# A minibinder on the surface of rice germin-like protein 1-2

The surface that this binder covered on germin-like protein 1-2, from Oryza sativa subsp. japonica, centred on a largely hydrophobic face of beta strands. Charged side chains lay at its rim, a proline-phenylalanine loop flanked it, and a helical region offered further nonpolar surface and a lysine.

Target sequence: DSPPLQDICVADLRAATAVDGFPCKPTASVVSDDFFCDAIVQAPSTSNPFGVNSTRATVSAFPGLNTLGLSITRTDLAPGGLNPPHSHPRASELVLVLSGEVMVGFTTAANRLFSKVVREKELFVVPRGLQHFQLNVGAGNASFVAMFDSQSPGLVTPTFALFATQPAMPMEVLAKTFLMGEDEVGAIKSKFAGF

The binder had 75 residues in three helices, with the third making most of the contacts.

Starting binder sequence: GQEEFLREAARISDDLVAAIRRGHDDAEEVRRIVERFARLLVDSAGDEDVDYEDFAYALGYLQVATMFLREAERQ

The predicted pose of the binder on its target:
């Protein structure tokens, strides 16, 4: 994100249009609570097939973040739970493990994997735009926070980016990409038809 | 169906986690895990009882397993 030209710009969440953040609400209306957020205090349920749940502290819940080039997400993982491979096109990510044992890994353009089991109070950095994941390799629940150097990091998940686009990726492109028959690729693609 | 898919996916993911905890340097073990996930996904692609979220779940683990396989083979 670009550096701001003012000390504060608390989001005007009612603005009809936003470009690279929100317009500022009137300065006279700014209060201390605009710079406070308790959205990530509670662990959400991980009782789902993926064993993962994330809580974001974004500008809608934390309007003081607007234009500051920061955001934070809390992610909770059941044993064996996975935050599947994804990337943040506009942000690097600093992972701080709050509890448990979390394997964090990313791959580079050279197809190198860099990974580590990260434990309570330990840190791991994921460079901007690289595909990465977090996997709970411990016996109990795990949790971590991800701190981003963008208020809007973006999220790209490869499976949805290939098989769930609108309009759909051409079948020929997918078949050649995966070196698979069109029947096999078509079966995979059809799983995402209701997406 | 879906229950069988999720149970098998969980079994394979447990084996992946165990391999990671052991250091993931046995390329043959990791390759077998990758093959099991791939077989599960191919067999389930036409199964209407397996919805896209469950399918994406298993794909995520396959992606992770292939990352570790590439690294294990590099050694």
């Amino acid at each position: 994100d670009s550096p701001p030209l003012q000390d504060i710009c608390v989001a005007d969440l009612r603005a009809a249009t936003a470009v690279d953040g929100f317009p500022c609400k009137p300065t006279a209306s700014v209060v201390s609570d605009d710079f406070f957020c308790d959205a990530i205090v509670q662990a959400p349920s991980t009782s789902n097939p993926f064993g993962v749940n994330s809580t974001r502290a974004t500008v809608s819940a934390f309007p003081g973040l607007n234009t500051l080039g920061l955001s934070i997400t809390r992610t909770d993982l059941a044993p064996g739970g996975l935050n599947p491979p994804h990337s943040h096109p506009r942000a690097s990510e600093l992972v701080l493990v709050l509890s448990g044992e979390v394997m964090v890994g990313f791959t580079t353009a050279a197809n190198r994997l860099f990974s580590k089991v990260v434990r309570e109070k330990e840190l791991f950095v994921v460079p901007r735009g690289l595909q990465h994941f977090q996997l709970n390799v411990g016996a109990g629940n795990a949790s971590f926070v991800a701190m981003f150097d963008s208020q809007s990091p973006g999220l790209v998940t490869p499976t949805f980016a290939l098989f769930a686009t609108q309009p759909a990726m051409p079948m020929e492109v997918l078949a050649k990409t995966f070196l698979m028959g069109e029947d096999e690729v078509g079966a995979i693609k059809s799983k995402f038809a209701g997406f | 169906g879906q229950e069988e898919f999720l149970r098998e996916a969980a079994r394979i993911s447990d084996d992946l986690v165990a391999a990671i905890r052991r250091g993931h340097d046995d390329a043959e073990e990791v390759r077998r895990i990758v093959e099991r996930f791939a077989r599960l996904l191919v067999d389930s692609a036409g199964d209407e009882d397996v919805d896209y979220e469950d399918f994406a779940y298993a794909l995520g683990y396959l992606q992770v397993a292939t990352m570790f396989l590439r690294e294990a083979e590099r050694q």

All structures and outcomes here were predicted by computation, not measured. Each mutant was made from, and compared with, the baseline, meaning the best design up to that point.

## Helix 3 across the strands and loops

Val64Phe was predicted to bind far more weakly than the baseline. Binder Val64 had nestled among target Leu82, Pro85 and Phe133, whereas the mutant could not be placed on the target with confidence. A rigid ring probably needed more room than this central site offered.

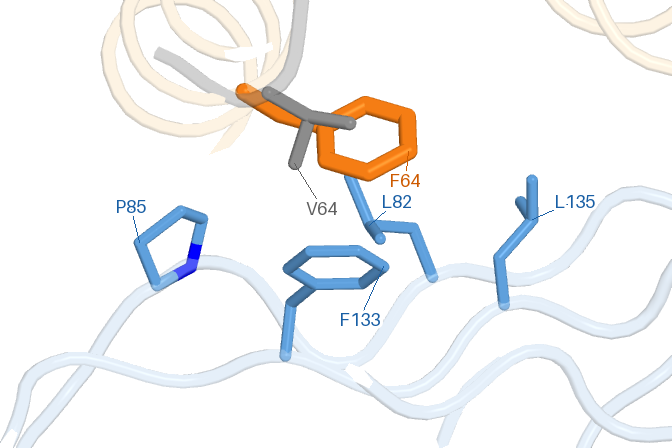
Val64Phe is shown with the old side chain in gray, the new one in orange, and target Leu82, Pro85, Phe133 and Leu135 in blue. The close-ups each come from a single predicted structure, whose polar contacts are dashed; the text follows the consensus of the predictions, so the two can differ.

The binder with Tyr57Trp was a comparable hit to the baseline in the prediction, so tyrosine stayed. Both rings lay against target Pro49 and Phe50, and tryptophan added a hydrogen bond to the Pro49 backbone. The loop apparently had room for a larger ring, but the extra bond brought no net benefit.

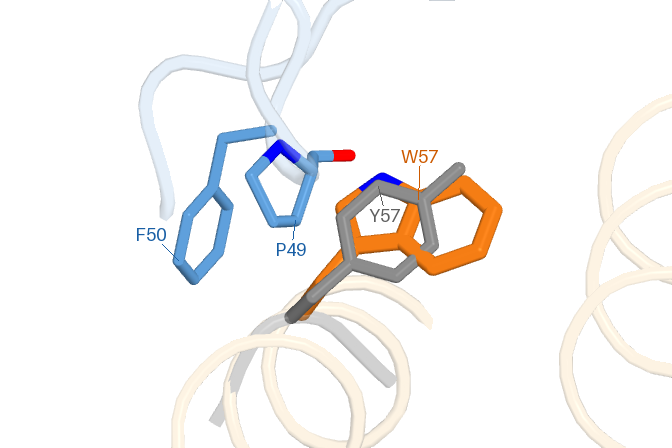
Tyr57Trp is shown beside target Pro49 and Phe50.

With Tyr57Phe + Gln63Trp, predicted affinity fell far below the baseline's. Binder Phe57 kept the loop contacts. Binder Gln63 had touched target Pro85, and tryptophan also reached Pro158 and Thr159 and hydrogen-bonded to Gln131. Farther away, binder Ser44 lost its backbone bond to target Lys191. The bulky indole may have shifted the binder, though neither edit was tested alone.

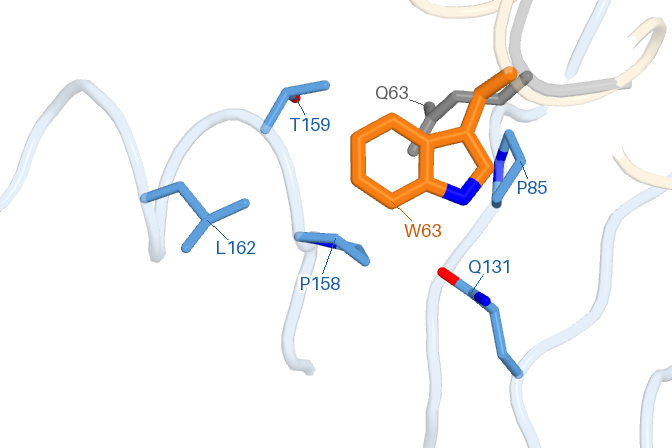
Gln63Trp is shown among target Pro85, Gln131, Pro158 and Thr159.

## Around target Gly80

Ser13Arg was predicted to bind more strongly and became the baseline. On binder helix 1, serine had made no consistent contact, while the longer arginine reached target Gly80. Binder Ile20 also met target Met103, and binder Ala56 replaced Glu53 against target Phe50. Arginine formed no salt bridge, so its reach may have mattered more than its charge.

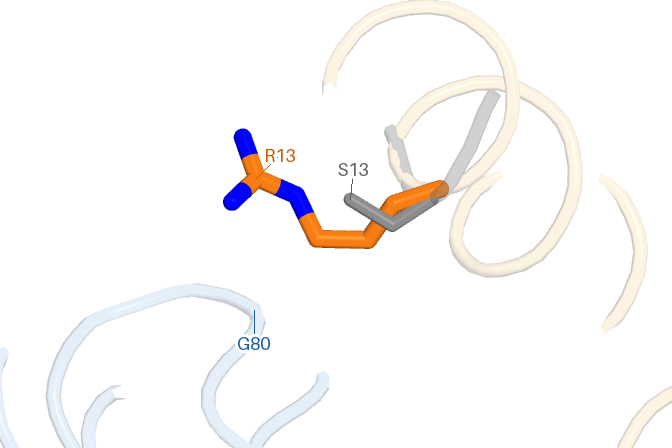
Ser13Arg is shown next to target Gly80.

The binder with Tyr57Phe + Tyr61Trp was modelled as a far weaker hit than the baseline. Position 57 kept its partners. Binder Tyr61 had rested on target Leu82 and hydrogen-bonded to the Gly80 backbone; tryptophan touched both, plus Leu135, but lacked the bond. Binder Arg13 also left Gly80, and binder Arg21 lost its salt bridge to target Glu101. Losing these anchors was a plausible cause, although a cost from Phe57 could not be excluded.

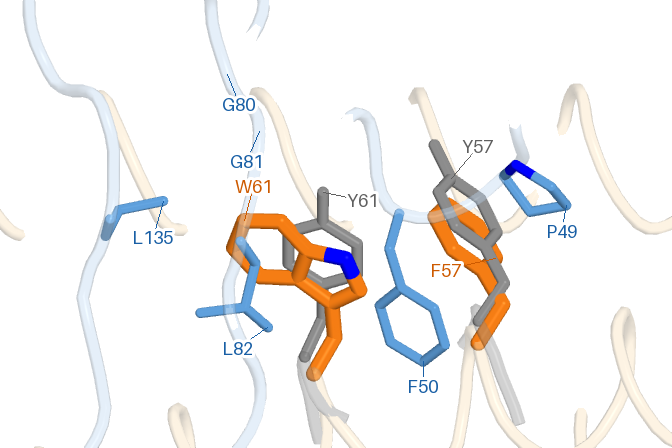
Tyr57Phe + Tyr61Trp is shown with target Pro49, Phe50, Gly80, Leu82 and Leu135.

## Along the binding face of helix 3

Gln63Tyr lowered the computed affinity relative to the baseline. Tyrosine kept glutamine's contact with target Pro85 and added Pro158, but binder Ile20, Ala56 and Tyr57 lost contact with target Met103, Phe50 and Pro49, respectively. Like the earlier tryptophan, a large ring here seemed to gain local contact while disturbing the fit elsewhere.

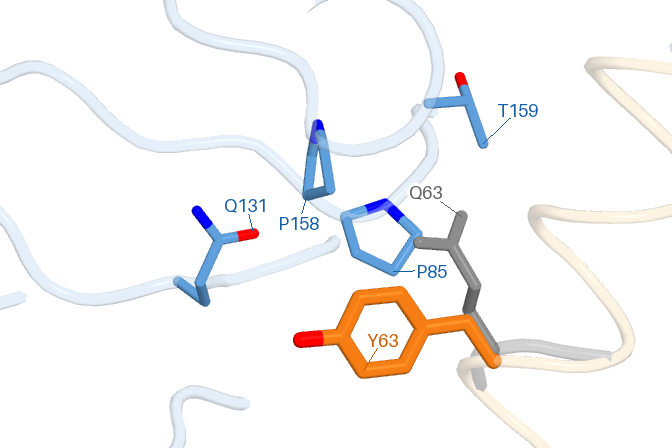
Gln63Tyr is shown near target Pro85, Gln131, Pro158 and Thr159.

Tyr52Glu + Phe68Tyr was expected to bind far more weakly than the baseline. Binder Tyr52 had leaned on target Phe195, whereas glutamate lay against Lys191 and hydrogen-bonded to the Gly194 backbone. Binder Phe68 had touched target Met103, Leu113 and Phe133, of which tyrosine kept only Met103. Both edits brought polar groups to nonpolar sites, where shedding water is costly, so either could have contributed.

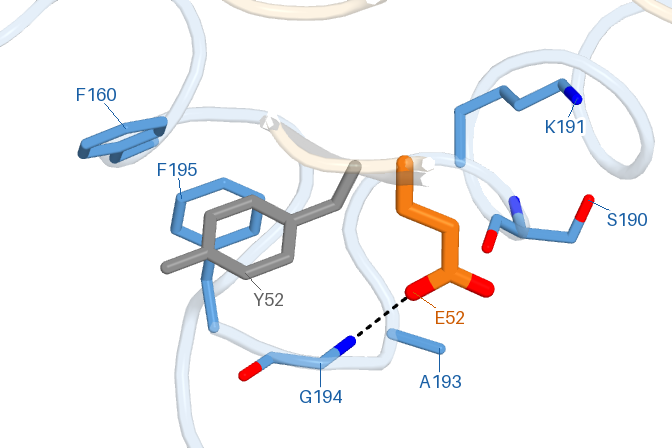
Tyr52Glu is shown with target Phe160, Lys191, Gly194 and Phe195.

The binder with Arg13Ser + Val64Leu was a far weaker predicted hit than the baseline. Restoring serine removed the contact with target Gly80, while leucine kept valine's target partners, Leu82, Pro85 and Phe133. Undoing the earlier gain presumably explained some of the drop, but its size suggested that leucine also fitted less well.

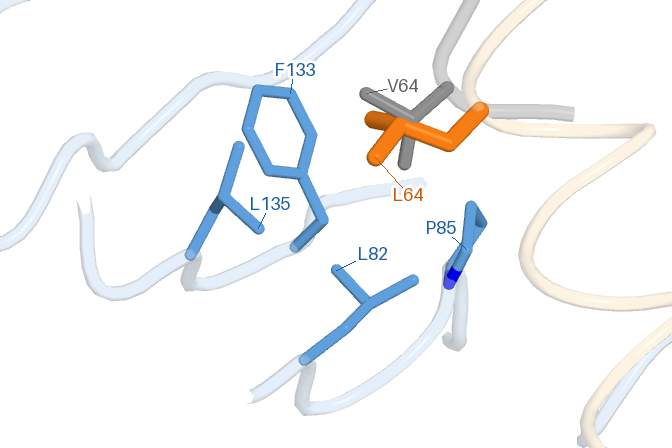
Val64Leu is shown against target Leu82, Pro85, Phe133 and Leu135.

Tyr57Met + Gln63His slightly raised the predicted affinity, and both edits entered the baseline. The flexible methionine touched target Phe50 and Leu82, where tyrosine had touched Pro49 and Phe50. Histidine kept target Pro85 and added Pro158, without the losses seen with tyrosine at that position. Binder Asp54 also met target Pro49. The small gain could not be assigned to either edit.

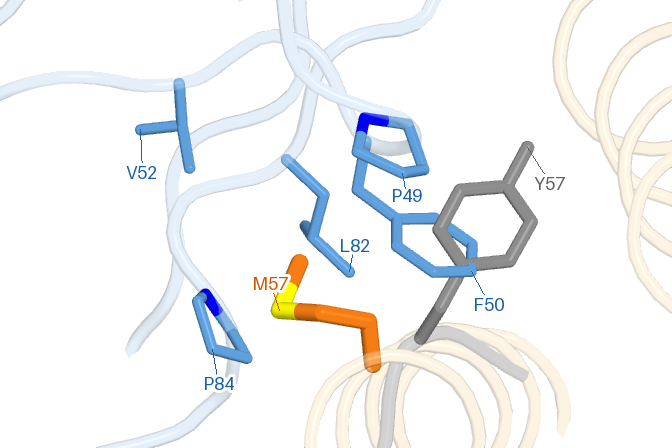
Tyr57Met is shown with target Pro49, Phe50 and Leu82.

## Helix 1 and the rim

Arg21Leu + Met57Thr was computed to bind about as strongly as the baseline and was not kept. Leucine still touched target Val137, but lost arginine's hydrogen bond to that backbone and its salt bridge to Glu101. Threonine kept target Phe50 and traded Leu82 for Pro49. Unless the edits offset each other, those polar bonds were worth little, as is common where water competes for them.

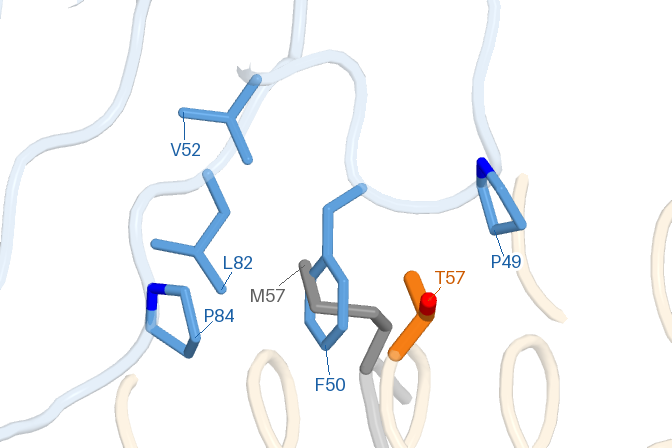
Met57Thr is shown with target Pro49, Phe50 and Leu82.

The binder with Leu6Val was modelled as a comparable hit, leaving the baseline unchanged. Binder Leu6 had only grazed target Pro49, and the shorter valine had no lasting contact, so there was probably little to lose.

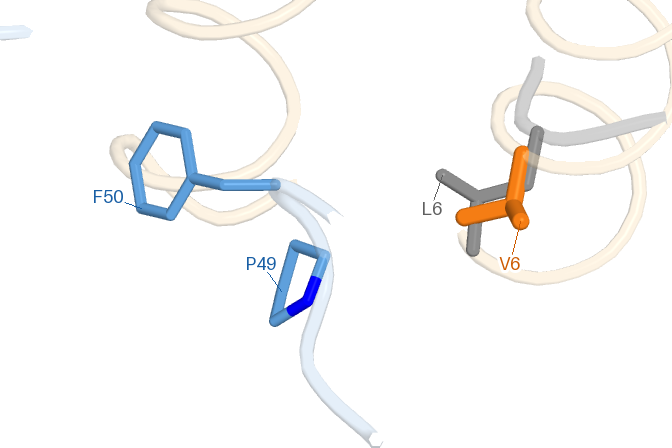
Leu6Val is shown near target Pro49 and Phe50.

## Around target Lys191 and the strand edges

With Val50Tyr + Tyr61Ser, predicted affinity dropped far below the baseline's. In the binder's loop, Val50 had bonded through its backbone to target Lys191, which tyrosine merely brushed. Binder Ser61 lost the bond to target Gly80 and scarcely reached Leu82. Serine has a hydroxyl too, but was probably too short to stand in for tyrosine; the loop edit may have added to the cost.

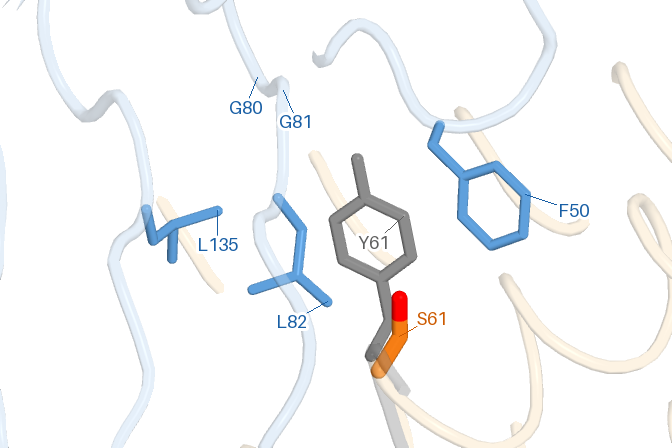
Tyr61Ser is shown with target Phe50, Gly80, Leu82 and Leu135.

Arg21His + Ser44Tyr was predicted to bind slightly more weakly than the baseline. Histidine preserved the hydrogen bond to the backbone of target Val137 but lost the Glu101 salt bridge. On binder helix 2, Tyr44 only skimmed target Lys191, losing serine's backbone bond. Both interactions had also vanished in Arg21Leu + Met57Thr without a net penalty, so they did not fully explain this dip.

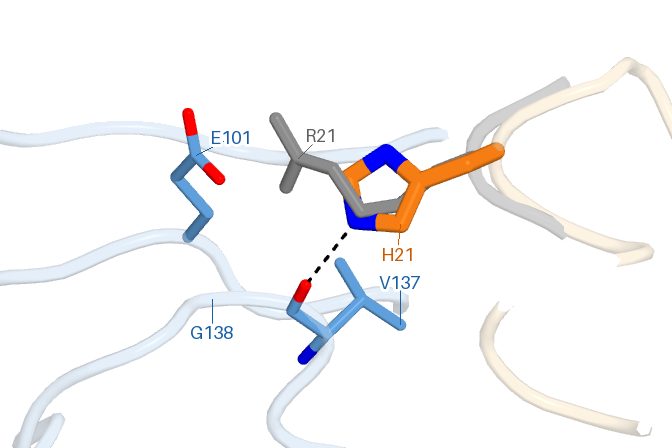
Arg21His is shown beside target Glu101, Val137 and Gly138.

The binder with Phe55Trp + Tyr61Val was a far weaker computed hit than the baseline. Tryptophan retained phenylalanine's contacts with target Ile188 and Lys191. Valine touched target Phe50 and Leu82, but its side chain could not hydrogen-bond to Gly80. Another large drop without binder Tyr61 pointed to that residue's importance, although a second edit again clouded the inference.

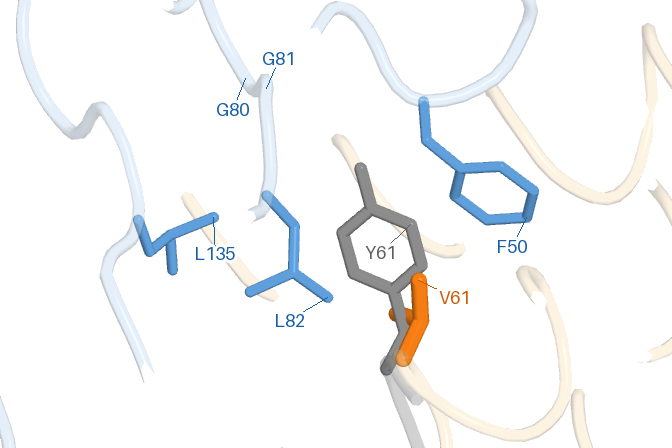
Tyr61Val is shown with target Phe50, Gly80, Leu82 and Leu135.

## The patch around target Pro85 and Met103

His63Glu + Phe68Leu raised the modelled affinity slightly, and both edits joined the baseline. Glutamate kept target Pro85 and released Pro158, while leucine kept target Met103 and Leu113 and released Phe133. Binder Ile20 gained target Val137. Replacing the rings may have eased the fit, but the contacts gave no clear explanation, and neither edit was isolated.

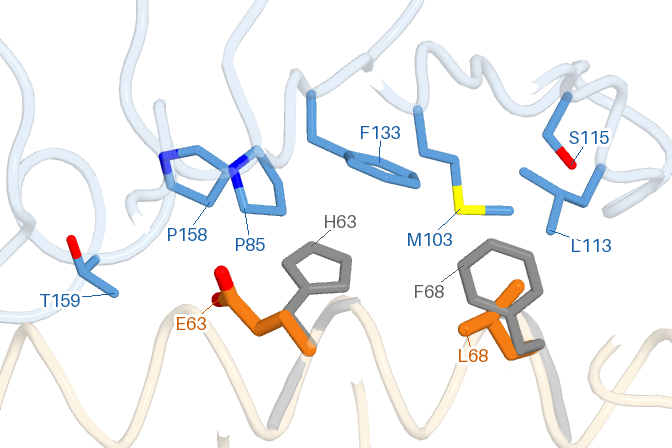
His63Glu + Phe68Leu is shown with target Pro85, Met103, Leu113, Phe133 and Pro158.

Ile20Tyr + Val64Tyr was predicted to bind far more weakly than the baseline. Binder Ile20 had rested on target Met103 and Val137, and binder Val64 on target Leu82, Pro85 and Phe133. With both enlarged, no reliable bound arrangement emerged. This echoed Val64Phe and suggested crowding at the centre, though Tyr20 may have contributed.

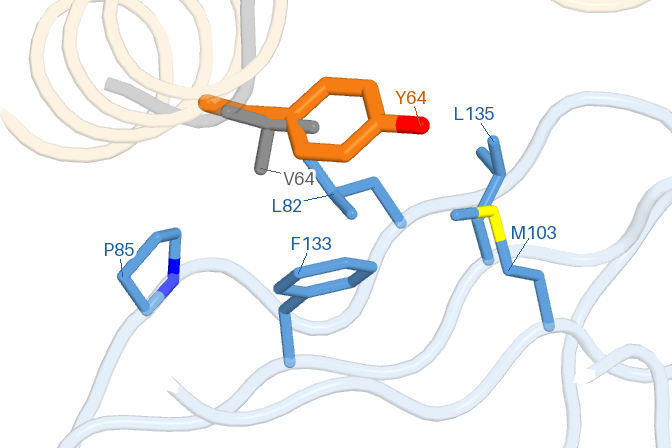
Val64Tyr is shown among target Leu82, Pro85, Met103 and Phe133.

## The whole interface

The best design carried Ser13Arg + Tyr57Met + Gln63Glu + Phe68Leu and was predicted to bind far more strongly than the starting binder, with a confidently modelled interface.

Final binder sequence: GQEEFLREAARIRDDLVAAIRRGHDDAEEVRRIVERFARLLVDSAGDEDVDYEDFAMALGYLEVATMLLREAERQ

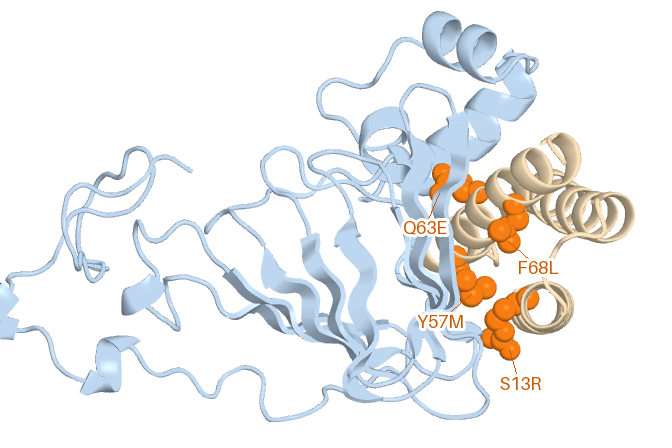
The final complex is shown with the target in pale blue, the binder in pale orange, and side chains that differ from the start as orange spheres.

The predictions favored a close fit along binder helix 3: a compact valine at 64 against target Leu82, Pro85 and Phe133, and a tyrosine at 61 that covered target Leu82 while bonding to the Gly80 backbone. Paired edits also supported an aromatic residue at binder position 52 near target Phe195, and a nonpolar leucine or phenylalanine at 68. Binder Phe55, Leu59, Met67 and Glu71, and the backbone bonds to target Lys191, extended the interface, but their individual worth was not established.

Around that centre, the predictions favored a long arginine at binder position 13 and accepted glutamine, histidine or glutamate at 63. Binder positions 6, 21 and 57 appeared more forgiving, although Phe57 occurred only in mutants that fared poorly. The predictions argued against enlarging Val64 or placing tyrosine or tryptophan at 63 and, on the evidence of paired edits, against replacing Tyr61 or adding polarity at 52 and 68.